# Fitting a helical minibinder to FwdD-1

How can a small helical protein cover a surface where charged side chains, exposed backbone and greasy patches lie side by side? It must bury the hydrophobic groups while finding partners for the polar groups it takes out of water. That is the problem posed by subunit D of tungsten formylmethanofuran dehydrogenase (FwdD-1) from Archaeoglobales. All structures and binding outcomes here are computed predictions, not laboratory measurements.

Target sequence: MMMRFSKFLKVEADIVVARHALVMDETKSKAEPVIFLHPEFAKRSGVKEGDVVEVEANGRTVKLRAKLSENAPENGGIMPNGIFASYLTGFDGFKRFKANIEVAEGEPTSFEEILEKIKG

Starting binder, 85 residues: MTAAEKLLALIKKSGYPKLLEEYEEDYQDYLDDEKKGLLNKKKYKEYWELFALTAEKVKAYLEANGRDTTEIEKVIDEYIDLIEQ

Structure prediction before any mutation:
Amino acid sequence: MMMRFSKFLKVEADIVVARHALVMDETKSKAEPVIFLHPEFAKRSGVKEGDVVEVEANGRTVKLRAKLSENAPENGGIMPNGIFASYLTGFDGFKRFKANIEVAEGEPTSFEEILEKIKG
Amino acid sequence: MTAAEKLLALIKKSGYPKLLEEYEEDYQDYLDDEKKGLLNKKKYKEYWELFALTAEKVKAYLEANGRDTTEIEKVIDEYIDLIEQ
């Protein structure tokens, strides 16, 4: 009888694209499908560390693995500078954008999936 | 010219100002990492993937404005070849 209401919860987030100051490991991938959510935002949004989340912006959607960082904006998260952030950025966006976040099932998006989407 | 230099020129020609700013930063990061010896095969591939996506955004912008995409399509093909080698 209990339904997972959080499966349908879509929460708006402020996303900052991380560059030098927030990259803690130089071997860290430009193609890693991760998002670092502020712990308080994750708590309010029903997102736990390790969850896969759908992140939607500018008519585009990717699935990312959620991690936590207190360095993130309180009302959102940080995405590493890389292919996923670049894909979600609109013509007007640059290093900050708004996105909708929802817990999802399945695996994070691969680069090949992004290429298929932009080819049409 | 390298694929990255061709891409820079084509972004400038496109008039896509936000993408130009983004690419200049990403290209500089690539050059800095290369100068520091920080690029292994995986990191090169990640940059090529990022630049392929940037090139696709240029193509989409040109298409939205009814402009020829022949030159940018060649750059996309160059990056796909690099990624798949």
């Amino acid at each position: 009888m209990m339904m997972r209401f959080s499966k349908f919860l879509k929460v708006e987030a402020d996303i900052v694209v991380a560059r030098h100051a927030l990259v803690m490991d130089e071997t860290k991938s430009k193609a890693e499908p991760v998002i670092f959510l502020h712990p308080e935002f994750a708590k309010r949004s029903g997102v736990k560390e390790g969850d896969v989340v759908e992140v939607e912006a500018n008519g585009r959607t990717v699935k990312l693995r959620a991690k936590l960082s207190e360095n993130a904006p309180e009302n959102g998260g940080i995405m590493p500078n890389g292919i996923f952030a670049s894909y979600l950025t609109g013509f007007d966006g640059f290093k900050r954008f708004k996105a909708n976040i929802e817990v999802a099932e399945g695996e994070p998006t691969s680069f090949e999936e992004i290429l298929e989407k932009i080819k049409g | 010219m390298t694929a990255a230099e061709k891409l820079l020129a084509l972004i400038k020609k496109s008039g896509y100002p936000k993408l130009l700013e983004e690419y200049e930063e990403d290209y500089q990061d690539y050059l800095d990492d290369e100068k520091k010896g920080l690029l292994n095969k995986k990191k090169y591939k990640e940059y090529w993937e990022l630049f392929a996506l940037t090139a696709e955004k240029v193509k989409a912008y040109l298409e939205a404005n009814g402009r020829d995409t022949t030159e940018i399509e060649k750059v996309i093909d160059e990056y796909i070849d690099l990624i798949e080698q």

Each candidate makes its substitutions in the binder, beginning from the best design so far.

## Helices 2 and 3 and the centre of the site

Q: What do Glu25Lys in helix 2 and Leu50Phe in helix 3 do together?

A: Predicted affinity is lower than for the starting design. Binder Glu25 forms salt bridges with target Arg19 and Lys95, while binder Leu50 rests on target Gly82 and Ile83. Lysine could repel those positive partners and phenylalanine could crowd its site, but the candidate has no reliable modelled position, so neither cause can be singled out.

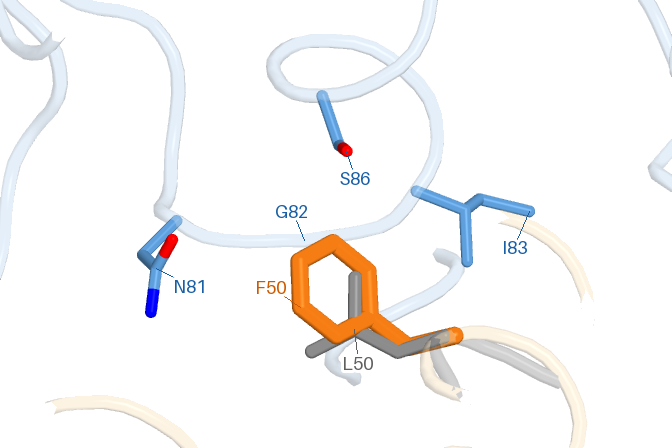
Leu50Phe, overlaid on the earlier pose, is shown with the old side chain gray, the new one orange, and target Asn81, Gly82, Ile83 and Ser86 blue. These views use one predicted model apiece and draw its polar contacts as dashes; the text counts only contacts that most of the models share.

Q: How does the binder fare with Tyr16Leu, in the loop before helix 2, and Lys57Ile in helix 3?

A: It scores below the starting design. Binder Tyr16 lies against target Phe91, and binder Lys57 makes hydrogen bonds to both the side chain and backbone of target Ser86. An isoleucine side chain cannot make those bonds, a plausible cost, although the loop change may also contribute. The new contacts are uncertain.

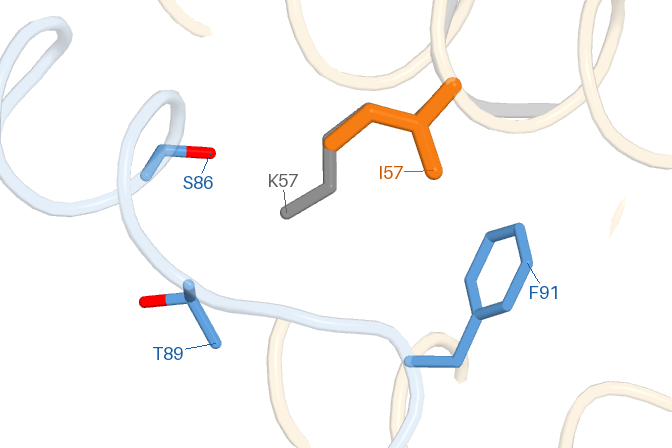
Lys57Ile is overlaid on the earlier pose beside target Ser86, Thr89 and Phe91.

Q: What follows from Glu25Leu in helix 2 with Glu46Arg in helix 3?

A: Predicted affinity is lower than at the start, and the binder cannot be placed with confidence. Leucine cannot keep the salt bridges of binder Glu25. Binder Glu46 makes hydrogen bonds to target Ser29 and the backbone of Lys30; arginine replaces that acceptor with a long, positive donor near target lysines. Either change could be responsible.

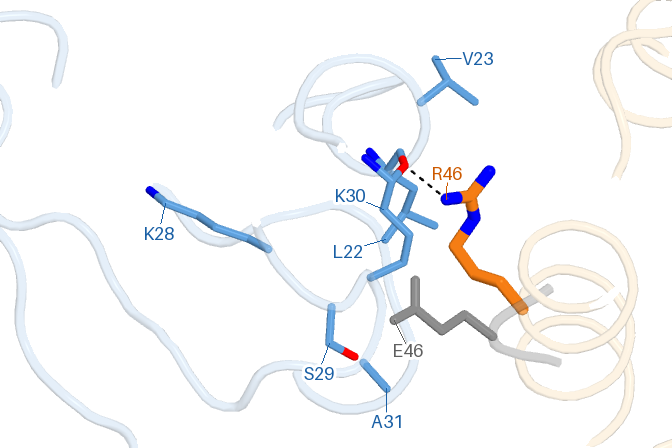
Glu46Arg appears with target Lys28, Ser29, Lys30 and Ala31.

Q: What is the effect of Glu46Gln and Leu53Met, both in helix 3?

A: The candidate scores below the starting design. Glutamine keeps the shape of binder Glu46 but loses its charge, perhaps weakening the bonds to target Ser29 and Lys30. Binder Leu53 sits among target Ile83, Ser86, Tyr87 and Ile118, where flexible methionine might settle less well. With no dependable model of this complex, both explanations remain guesses.

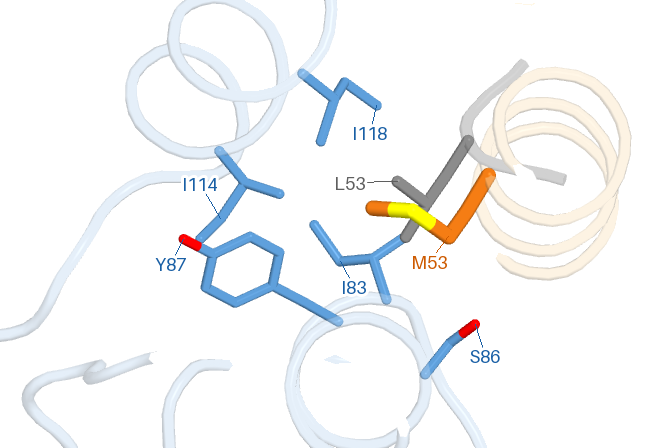
Leu53Met is shown among target Ile83, Ser86, Tyr87, Ile114 and Ile118.

Q: How do Tyr47Phe and Lys57His, both in helix 3, affect the design?

A: They give lower predicted affinity than the start, with the binder's placement unresolved. Binder Tyr47 leans on target Lys30, and phenylalanine keeps its ring but removes the hydroxyl. Histidine is shorter than lysine and usually neutral, so it may not sustain the hydrogen bonds to target Ser86.

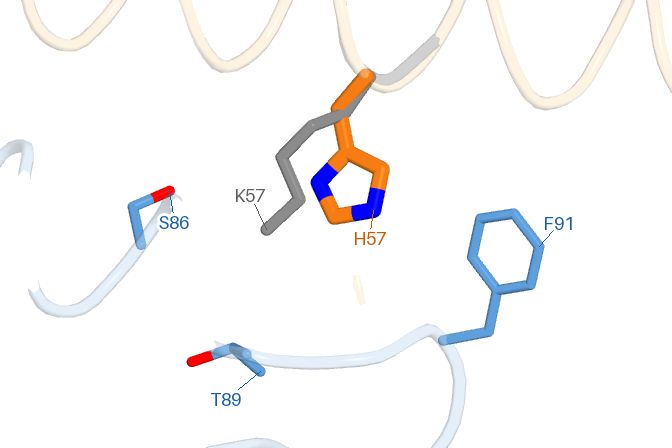
Lys57His is superimposed on the earlier pose near target Ser86, Thr89 and Phe91.

Q: What happens when helix 3 carries Leu53Met and Lys57Thr?

A: This scores below the starting design, which remains the best design so far. No trustworthy arrangement emerges. Methionine may disturb the packing around target Ile83 and Tyr87, and threonine is probably too short to bond to target Ser86 as lysine does. Every candidate replacing binder Lys57 scores lower, but each carries a second substitution.

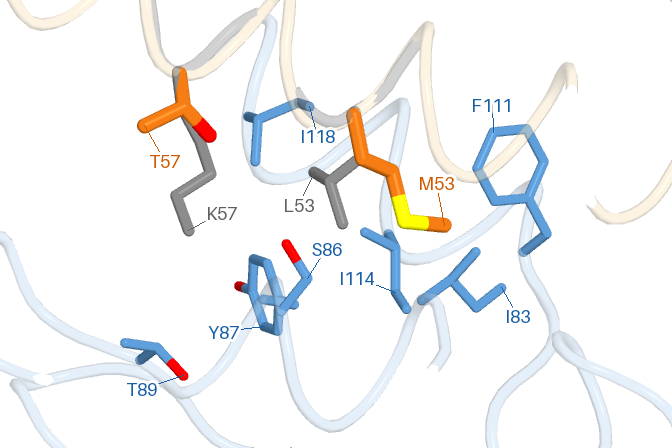
Leu53Met and Lys57Thr are overlaid on the earlier pose with target Ile83, Ser86, Tyr87, Thr89 and Ile118.

## The target loop around Phe91

Q: What comes of Tyr16Asn in the loop and Lys18Val in helix 2?

A: Predicted affinity is much higher, and both substitutions are carried forward. Where tyrosine packs against target Phe91, asparagine makes a hydrogen bond to its backbone. Valine keeps lysine's contact with target Asp92 and also reaches Phe94.

Nearby, binder Leu19 now meets target Phe91. Binder Glu22 and Lys57 lose their hydrogen bonds to the side chain of target Ser86, while the lysine gains packing against it and a bond to target Thr89. The smaller side chains may let the binder settle closer to this loop, though neither can take the credit alone.

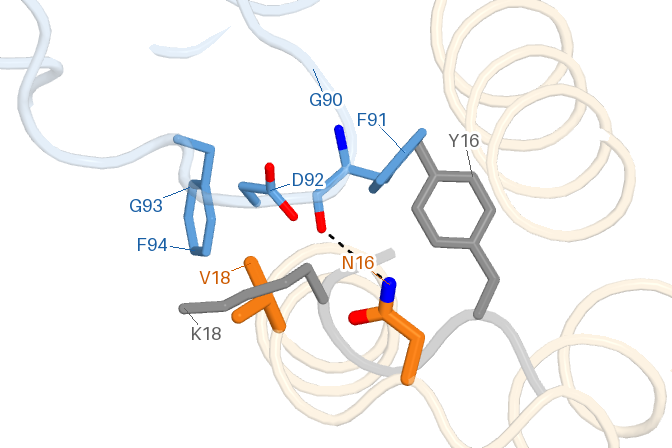
Lys18Val and Tyr16Asn are shown with target Gly90, Phe91, Asp92, Gly93 and Phe94.

## The target helix around Phe111

Q: What does Glu49Leu do in helix 3?

A: It scores above the best design so far and is kept. Glutamate touches only target Phe111, whereas leucine contacts Ile83, Phe111, Ile114, Leu115 and Ile118. All are nonpolar, so the likely benefit is covering them without the cost of burying a charge. Elsewhere, binder Glu56 gains a salt bridge with target Arg60, and binder Lys57 regains its bond to the side chain of target Ser86.

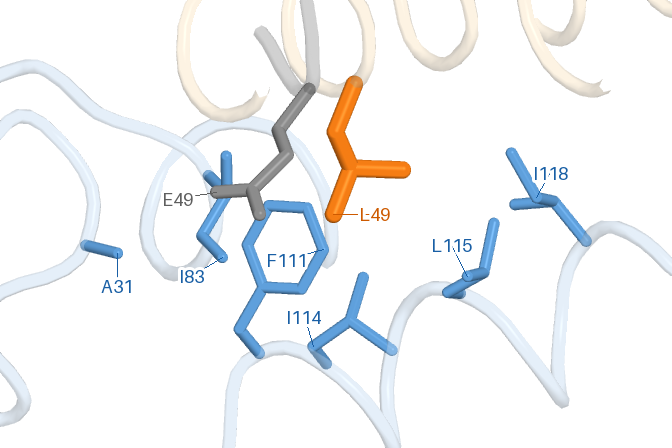
Glu49Leu is shown among target Ile83, Phe111, Ile114, Leu115 and Ile118.

## The hydrophobic patches and their polar borders

Q: How does the design respond to Asn16Asp in the loop?

A: Predicted affinity is about the same, and asparagine stays. Aspartate loses the hydrogen bond to the backbone of target Phe91 and only grazes that residue. This suggests that the bond is dispensable in this design.

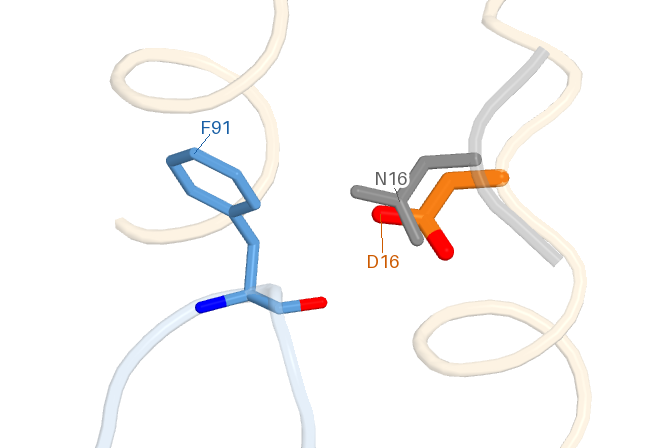
Asn16Asp appears beside target Phe91.

Q: What results from Asp29Gln in helix 2 and Glu56Arg in helix 3?

A: The candidate scores about level with the best design so far and is not kept. Glutamine trades salt bridges with target Arg19 and Lys30 for a hydrogen bond to Lys30. Arginine loses the bridge to target Arg60 but still packs against Ile118 and bonds to its backbone. Binder Asp26 picks up a salt bridge with target Arg19, which may help offset the losses.

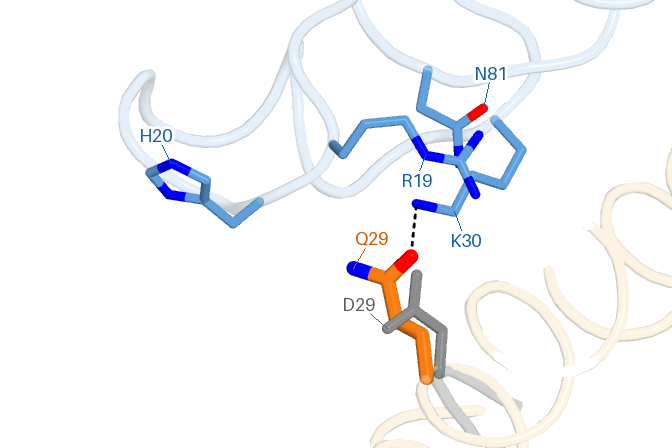
Asp29Gln is shown with target Arg19, His20, Lys30 and Asn81.

Q: Where do Asn16Tyr in the loop and Leu49Phe in helix 3 leave the binder?

A: Its predicted affinity is lower than that of the best design so far. Tyrosine keeps the backbone bond to target Phe91 and adds packing, while phenylalanine touches the same target residues as leucine, so these contacts do not explain the drop. Among other shifts, binder Leu19 moves from target Phe91 to Phe94, and binder Leu50 loses target Ile83. One or both rings may be displacing their neighbours.

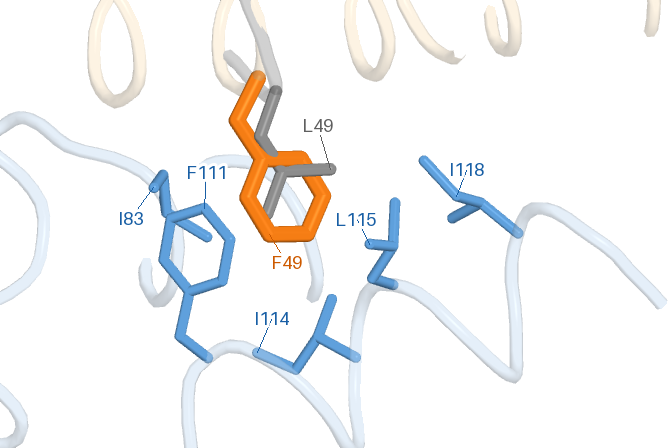
Leu49Phe appears among target Ile83, Phe111, Ile114, Leu115 and Ile118.

Q: How does Leu53Ile in helix 3 compare?

A: It scores much the same, so leucine remains. Both isomers contact target Ile83, Ser86 and Tyr87, with isoleucine reaching Ile118 in place of Ile114. Binder Glu22 gains a bond to target Ser86 as binder Glu56 loses its bridge to target Arg60. The pocket appears to accept either branched shape.

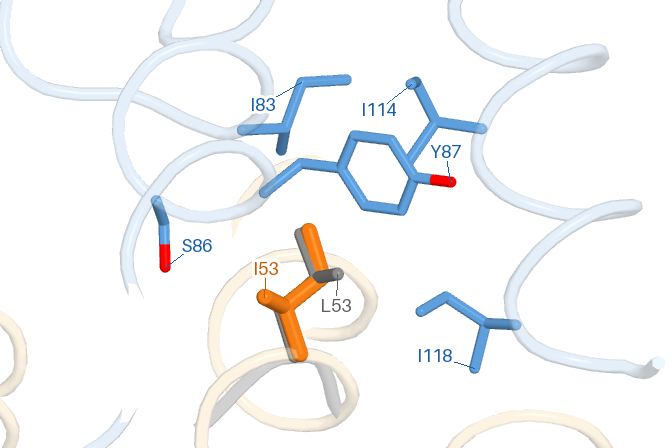
Leu53Ile is shown with target Ile83, Ser86, Tyr87, Ile114 and Ile118.

Q: What is the result of Glu56Val in helix 3?

A: Predicted affinity hardly moves, and glutamate stays. Valine maintains the packing against target Ile118 but gives up the salt bridge with Arg60, while binder Asp26 gains one with target Arg19. As with arginine at this position, the lost bridge seems to cost little, perhaps because water competes for the charges.

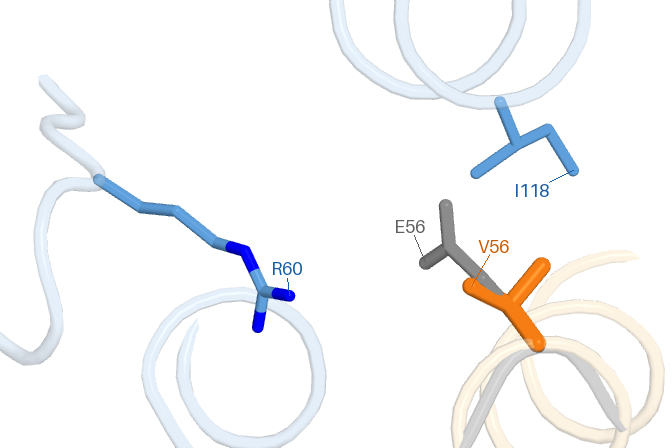
Glu56Val appears with target Arg60 and Ile118.

## The target surface from Ser86 to Lys95

Q: What happens with Asn16Lys in the loop?

A: It roughly ties with the best design so far and is not adopted. Lysine replaces the backbone bond to target Phe91 with packing on that residue and a salt bridge to Asp92. Binder Lys57 loses a bond to target Ser86. Since neutral, negative and positive side chains score alike at binder position 16, charge there seems to matter little.

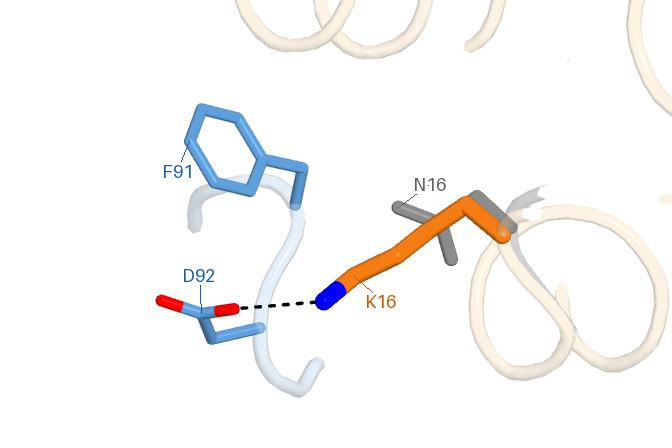
Asn16Lys is shown beside target Phe91 and Asp92.

Q: What does Glu22Arg do in helix 2?

A: It leaves predicted affinity essentially unchanged, so glutamate is retained. Arginine still lies against target Phe94 and adds hydrogen bonds to Ser86 and Thr89. However, binder Glu25 loses its salt bridge with target Arg19, and binder Lys57 shifts from the side chain of target Thr89 to its backbone. Gains and losses may cancel.

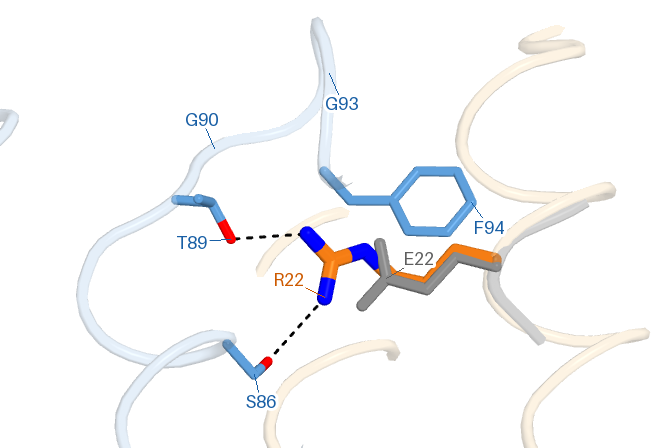
Glu22Arg appears with target Ser86, Thr89, Gly90, Gly93 and Phe94.

Q: How does Glu21Trp in helix 2 fare?

A: It scores on a par with the best design so far and is not carried forward. Glutamate packs against target Phe94 and forms a salt bridge with Lys95, whereas tryptophan only rests against Lys95. Binder Lys57 gains contact with target Phe91. That may compensate, or the glutamate's contacts may simply contribute little.

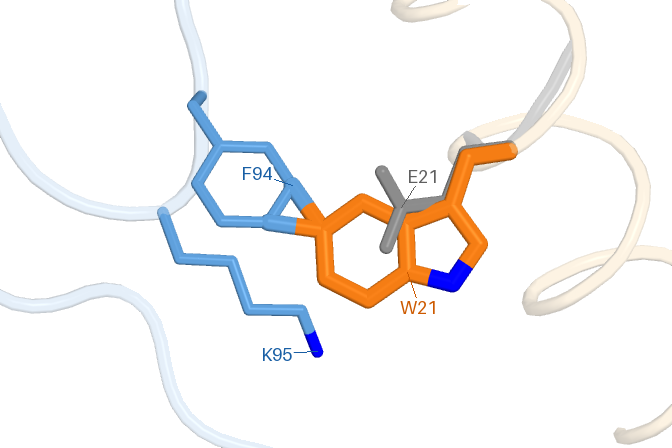
Glu21Trp is shown next to target Phe94 and Lys95.

## The interface as a whole

The best design overall carries Tyr16Asn, Lys18Val and Glu49Leu. Its predicted affinity is much higher than that of the starting design, and its interface is modelled with confidence.

Final sequence: MTAAEKLLALIKKSGNPVLLEEYEEDYQDYLDDEKKGLLNKKKYKEYWLLFALTAEKVKAYLEANGRDTTEIEKVIDEYIDLIEQ

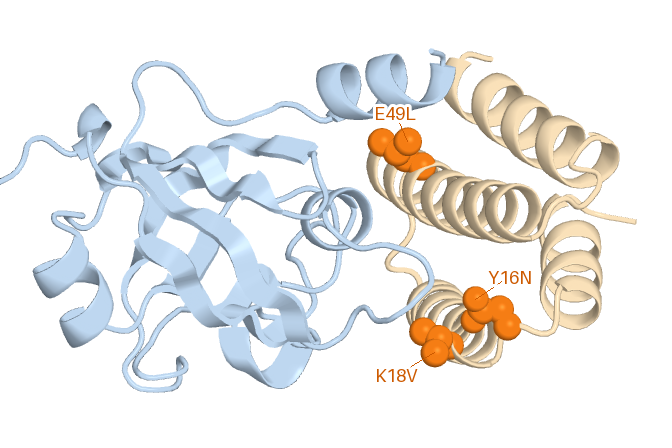
The final complex has the target in pale blue and the binder in pale orange, with the side chains from Tyr16Asn, Lys18Val and Glu49Leu as orange spheres.

The predictions favor a branched aliphatic core on helix 3. Binder Leu49, Leu50 and Leu53 cover the target patch formed by Ile83, Tyr87 and the helix from Phe111 to Ile118. The clearest preference is for leucine over glutamate at binder position 49, while position 53 accepts leucine or isoleucine. Beside the target's Phe91 loop, the compact binder pair Asn16 and Val18 is favored, though aspartate or lysine serves about as well at 16. Binder Leu19, Ala60, Tyr61 and Ala64 pack around that phenylalanine.

Around these patches, the predictions favor keeping the binder's polar partners: acidic Glu25 for target Arg19 and Lys95, the acceptor Glu46 for the backbone of target Lys30, and the long donor Lys57 for target Ser86 and Thr89. Replacing these, or putting aromatics at binder positions 16, 49 or 50 or methionine at 53, accompanies lower predicted affinity and is best avoided, although the evidence comes from paired substitutions. Binder positions 21, 22, 29 and 56 tolerate the changes tried, and new contacts there bring no clear predicted gain.